Client: What stands out at this site?

Consultant: An arginine right beside the target's N-terminus, offering a long, positively charged side chain. The target is a Deinococcus peptidase S24/S26A/S26B/S26C domain-containing protein, possibly just one domain of it. Every structure and binding verdict here is computed, not measured.

Client: The binder is a nanobody, numbered sequentially along its chain.

Target: MRINPIVEKLKSGQEVTFKPRGNSMVPLIYSGQEVTLEPLTDQHVLKEKMIVYVQVAGNVYLHLISAIEGTRYQISNNRGRANGWVGRDRIYGVLKT

Starting binder: QVQLQESGGGLVQAGGSLRLSCAASGSVLSSDYMGWYRQAPGKQREFVAISSDAFDLYAGSVKGRFTISRDNAKNTVYLQMNSLEPEDTAVYYCNVETVTSDYWGQGTQVTVSA

Predicted starting complex, target first:
């Protein structure tokens, strides 16, 4: 069974460094750029424009929080396409800057 | 069913380079994981690198020295190994992980002499 190793590291409380692929986050993230994620903790206050590692409807993305309504977060790429709305339990990590 | 054929192993001096190839026959999607693991004598098999359409991920011990790449048209994954060290000596295994199944190659020996 295929298990996303980045999600597994984040769920275990570990930082993870990897190279995402795709152009949907340009110019914030370029394809093949090395990025580091820190695991989401209770100390994180999620805000619009944060870049998060998140599962939306069965797919995992490194995308933006584009809107917040209560405990729900809208996830979008940097080309104006929304992926959907999720709860905090689907956000695994935050891009480390 | 997926069958994997590895090539490119061999003997090389420390500081040298090798390029491993692994051709997959059968149905492999771009979203499936293709990657490399290795096993030295007396040790457990360890993760080296993995690639999918969404990311590449490396073990910390090879980061900056090894590069995984993938040619989806050929169903082939590569591992370019630079700055090889004696500690890289191992049998290198190709791996394909699909949603349902996990496939392994037979392995190719890489030996790095001091």

What happens with Ser52Thr and Glu97Asp?

Consultant: The binder's Ser52, in CDR2, hydrogen-bonds through its backbone to target Arg21, while Glu97, in CDR3, grazes target Arg2. Computed binding goes down. Thr52 keeps that bond and Asp97 bonds to the backbone of target Met1, so the contacts don't explain the drop.

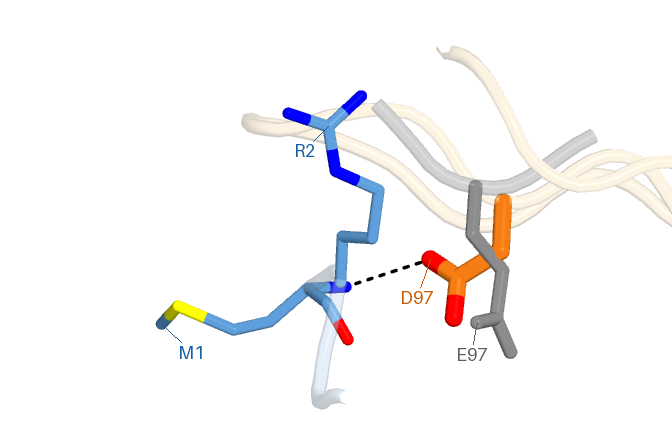
Glu97Asp near target Met1 and Arg2, with the old side chain gray, the new one orange and target residues blue. Dashes in these pictures mark polar contacts in a single prediction; the text goes by what most predictions agree on, which may be fewer bonds.

Client: And Tyr33Arg with Leu57Asp?

Consultant: Tyr33, in CDR1, rests against target Arg2, Asn4 and Pro5; Leu57, in CDR2, lies on target Pro5, Ile6 and Phe18. This is a far poorer predicted binder, with no reliable pose. Charges probably suit these largely nonpolar contacts badly.

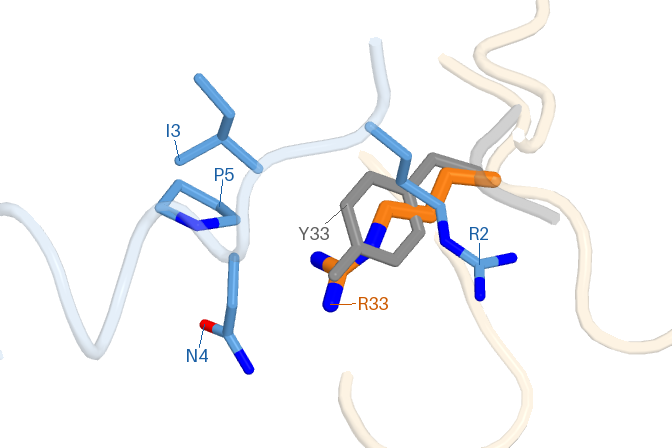
Tyr33Arg beside target Arg2, Ile3, Asn4 and Pro5.

Client: What about Ser31Asn and Ser52Arg?

Consultant: These serines make backbone hydrogen bonds to target Arg2 and Arg21, respectively. Computed binding falls sharply, and the binder's placement becomes uncertain. Arg52 might repel Arg21, though either mutation could be responsible.

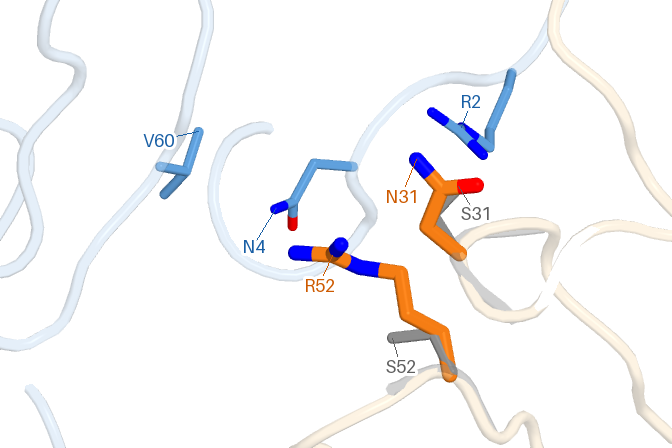
Ser52Arg and Ser31Asn with target Arg2, Asn4 and Val60.

Client: Ser31Asp together with Leu57Ala?

Consultant: Ser31 bonds to target Arg2, and Leu57 covers the hydrophobic patch of Pro5, Ile6 and Phe18. The mutant is a much poorer predicted binder and has no dependable pose. Alanine may be too small to cover the patch.

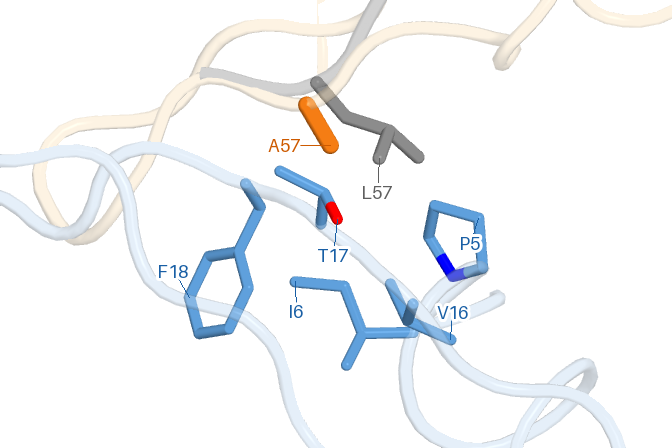
Leu57Ala facing target Pro5, Ile6, Val16, Thr17 and Phe18.

Client: How do Ser52Asp, Phe55Leu, Leu57Val and Thr98Ile fare?

Consultant: Phe55 shares that patch with Leu57, Ser52 bonds to target Arg21, and Thr98 pairs backbones with target Arg2. Computed binding goes far down, leaving no trustworthy complex. Shrinking both hydrophobic side chains plausibly loosens the packing.

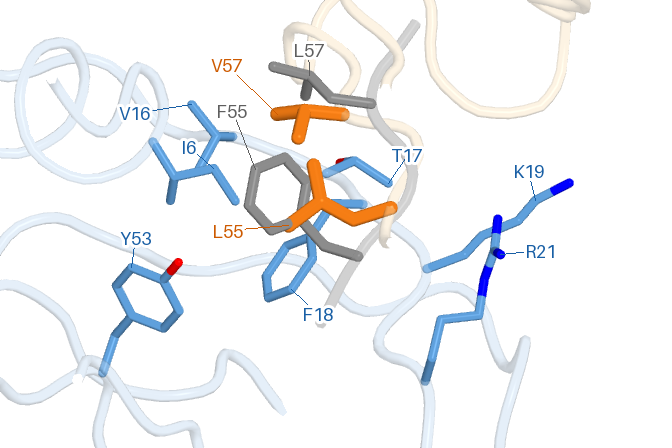
Phe55Leu and Leu57Val near target Ile6, Phe18 and Tyr53.

Client: What do Tyr58Glu and Val99Glu do?

Consultant: Tyr58, in CDR2, leans on target Lys19, and Val99, in CDR3, brushes target Met1 and Arg2. The result is a better predicted binder and becomes the current lead. Glu58 forms a salt bridge with Lys19. Glu99 packs against Arg2, salt-bridges it and pairs backbones with Met1, while framework Lys63 picks up target Thr17. Complementary charge is the likely benefit, although neither glutamate can take sole credit.

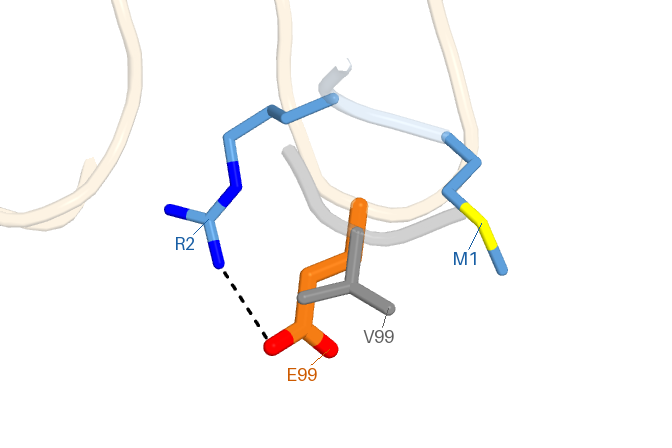
Val99Glu beside target Met1 and Arg2.

Client: On that lead, what about Asp32Glu, Tyr33Glu, Ala54Asp and Thr98Ser?

Consultant: Asp32 salt-bridges target Arg2, Tyr33 lies along target Arg2 through Pro5, Ala54 pairs backbones with target Arg21, and Thr98 skims the N-terminus. Computed binding drops steeply, with no settled pose. Extra acid evidently isn't enough, and losing Tyr33's ring may be the cost.

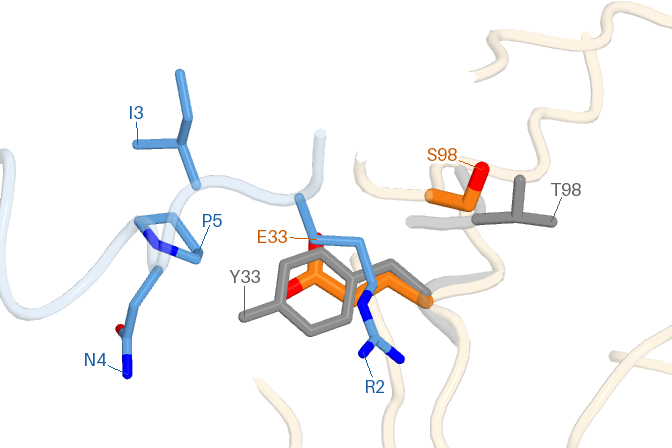
Tyr33Glu and Thr98Ser with target Arg2, Ile3, Asn4 and Pro5.

Client: And Phe55Tyr, Leu57Lys, Glu97Met and Glu99Tyr?

Consultant: Phe55 and Leu57 sit on the target's hydrophobic patch, and both glutamates touch target Arg2. They give a far poorer predicted binder that cannot be placed reliably. Burying lysine and removing the acids near Arg2 are both plausible causes.

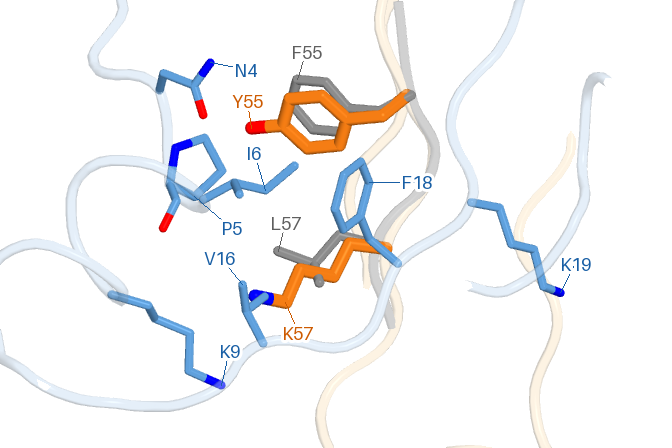
Phe55Tyr and Leu57Lys near target Pro5, Ile6, Lys9 and Phe18.

Client: What comes of Ser31Arg, Ser52Asn, Ala54Gln and Glu97Asp?

Consultant: Ser31 hydrogen-bonds to target Arg2 and Glu97 packs against it; Ser52 and Ala54 hold target Arg21 through their backbones. Computed binding goes up, and all four enter the current lead. Asn52, Gln54 and Asp97 preserve those contacts, while Arg31 has no stable partner.

Elsewhere, Arg2 loses the Asp32 salt bridge and Glu99 packing but gains a hydrogen bond from framework Tyr37 and packing from Ile50. Tyr33 leaves target Asn4, and Leu57 regains target Ile6. Arg2 may be better seated, but no single mutation can be credited.

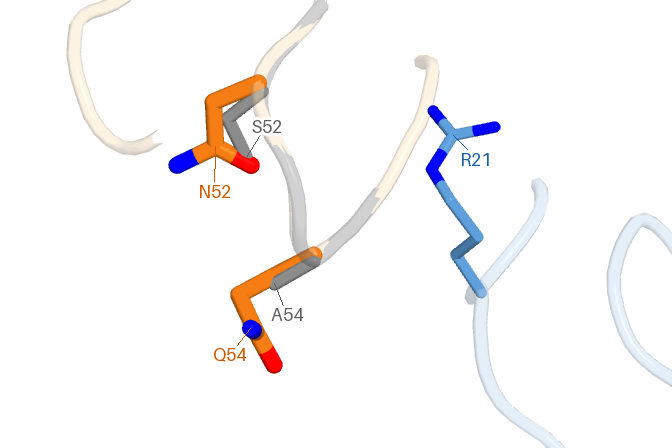
Ala54Gln and Ser52Asn beside target Arg21.

Client: How about Tyr33Asp, Ile50Thr, Asn52Gly and Gln54Glu?

Consultant: Tyr33 and Ile50 flank target Arg2, with Tyr33 also on target Pro5; Asn52 and Gln54 bond to target Arg21. Computed binding plunges, and no convincing pose emerges. Smaller, polar replacements may strip away the packing around Arg2, and glycine could loosen CDR2.

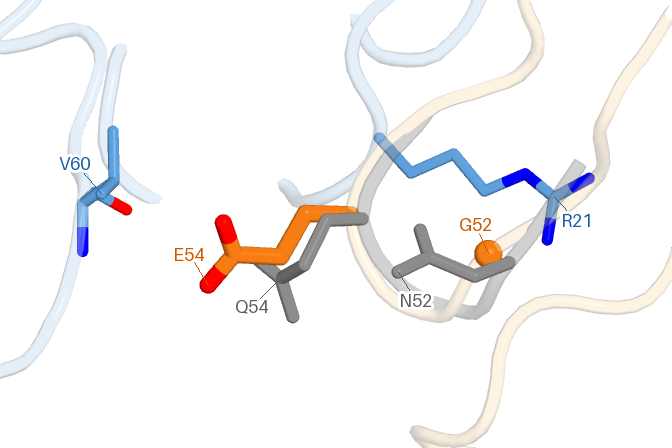
Gln54Glu and Asn52Gly with target Arg21 and Val60.

Client: Gln54Arg with Asp56Gln?

Consultant: Gln54 pairs backbones with target Arg21. Asp56, also in CDR2, salt-bridges Arg21 and pairs backbones with target Lys19. The pair makes a much poorer predicted binder, its pose unresolved. Removing an acid and adding a base beside Arg21 probably spoils the charge match.

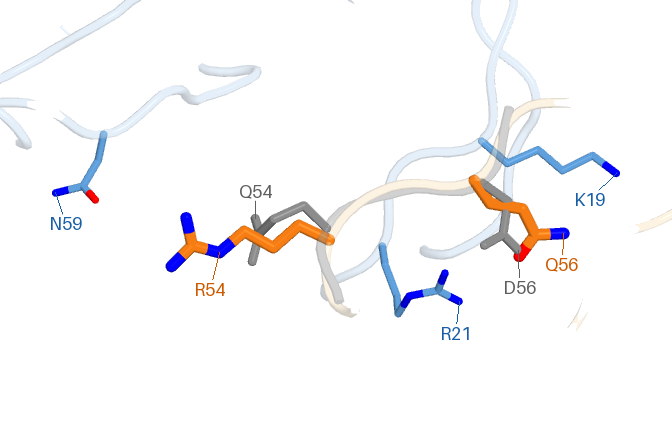
Asp56Gln and Gln54Arg near target Lys19, Arg21 and Asn59.

Client: What about Asp53Gly and Asp97Glu?

Consultant: The binder's Asp53 only grazes target Arg21, and Asp97 packs against target Arg2. Down goes computed binding, by a wide margin, with no credible pose. Those contacts explain little. Earlier leads tolerate Glu97, so glycine may be unsettling CDR2, but that is an inference.

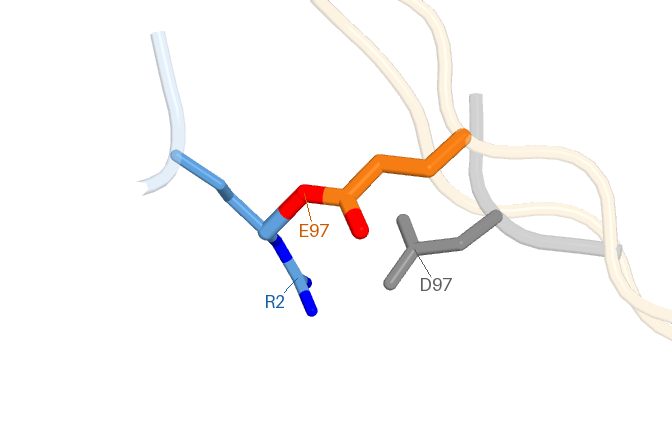
Asp97Glu beside target Arg2.

Client: And Arg31Ser with Ser101Gly?

Consultant: Neither Arg31 nor Ser101, in CDR3, touches the target consistently. Computed binding is essentially unchanged, so the current lead stays. The replacements also lack steady contacts, which probably explains the indifference, though Asp97 gains packing on target Met1 and a bond to Arg2's backbone.

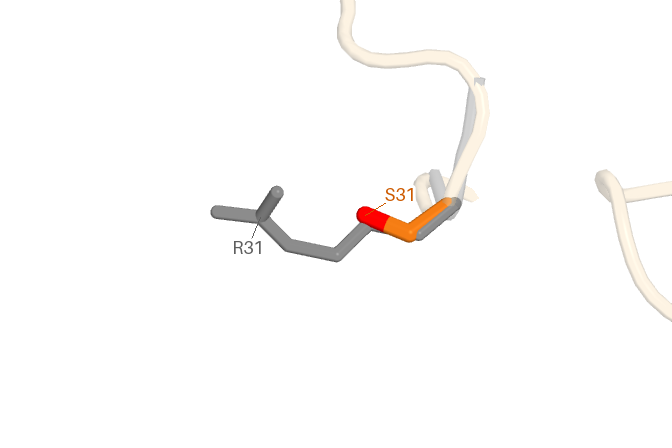
Arg31Ser, with no target residue close enough to draw.

Client: What follows from Asp53Tyr, Phe55Ile, Asp56Tyr and Glu99Asp?

Consultant: Asp53 and Glu99 lightly touch target Arg21 and Met1, respectively. Phe55 covers the hydrophobic patch, and Asp56 holds target Lys19 and Arg21. This mutant is a far poorer predicted binder, without a reliable placement. Losing both the ring and the salt-bridging acid is a likely reason.

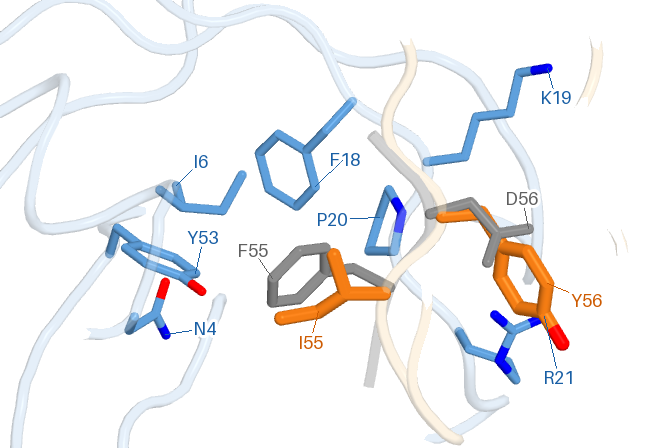
Phe55Ile and Asp56Tyr near target Ile6, Phe18, Lys19 and Arg21.

Client: Asp56Gln with Thr98Leu?

Consultant: Asp56 supplies the salt bridge to target Arg21, whereas Thr98 just skims target Met1. Computed binding goes down heavily, and the pose is uncertain. Every mutant replacing Asp56 fares this way, suggesting its charge matters, though it never changes alone.

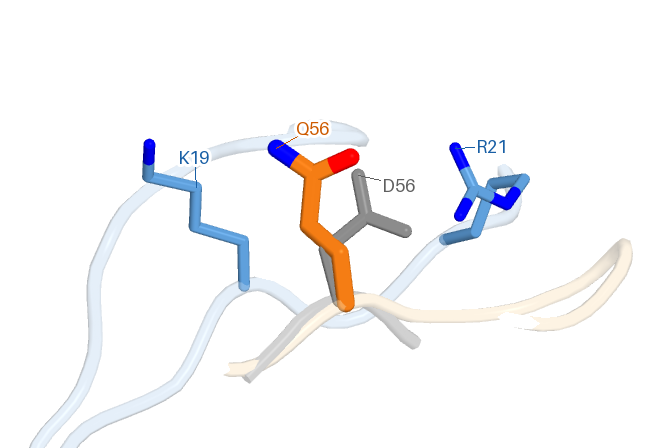
Asp56Gln beside target Lys19 and Arg21.

Client: And Leu57Tyr with Ser101Gly?

Consultant: Leu57 lies on target Pro5, Ile6 and Phe18, while Ser101 has no lasting contact. Together they yield a better predicted binder, and both are kept. Tyr57 retains the patch and reaches target Val16; Gly101 still has no partner. Phe55 adds a backbone bond to target Arg21, Asn95 bonds to target Arg2, and Asp97 packs on target Met1. Since Ser101Gly also appears in the neutral mutant, the ring's broader coverage is the likelier cause.

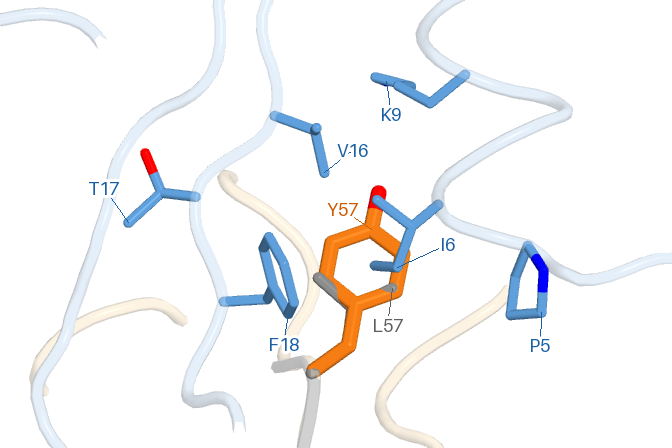
Leu57Tyr facing target Pro5, Ile6, Lys9, Val16, Thr17 and Phe18.

Client: Which design is best overall?

Consultant: That one, a far better predicted binder than the start, with a confidently modelled interface. It carries Ser31Arg, Ser52Asn, Ala54Gln, Leu57Tyr, Tyr58Glu, Glu97Asp, Val99Glu and Ser101Gly.

Final binder: QVQLQESGGGLVQAGGSLRLSCAASGSVLSRDYMGWYRQAPGKQREFVAISNDQFDYEAGSVKGRFTISRDNAKNTVYLQMNSLEPEDTAVYYCNVDTETGDYWGQGTQVTVSA

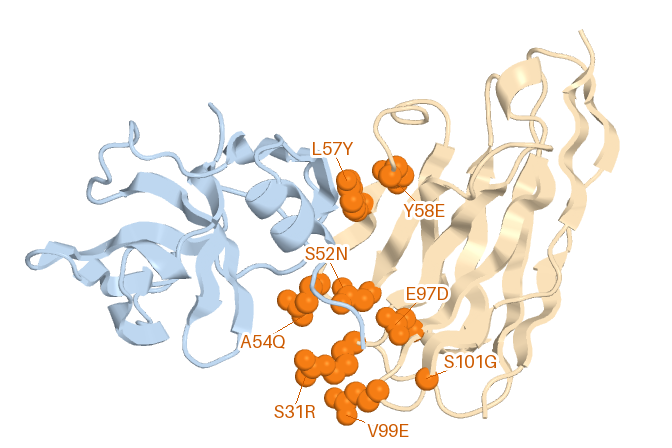
The final complex, target pale blue and binder pale orange, with side chains that differ from the start as orange spheres.

Client: So what does this target want?

Consultant: The predictions favor large hydrophobic or aromatic side chains on its Pro5, Ile6, Val16 and Phe18 patch, supplied by the binder's Phe55 and Tyr57. Alongside, they favor acids: Asp56 for target Arg21 and Glu58 for target Lys19, supported by CDR2 backbone hydrogen bonds. Target Arg2 is best served by packing from Tyr33 and Ile50, hydrogen bonds from Tyr37 and Asn95, and a salt bridge from Asp97. Binder positions 31 and 101 look permissive.

They argue against small or charged residues at binder position 57, charge at 33, smaller side chains at 55 and losing the acid at 56. Those warnings all come from combined mutations, so the blame on any one position remains tentative.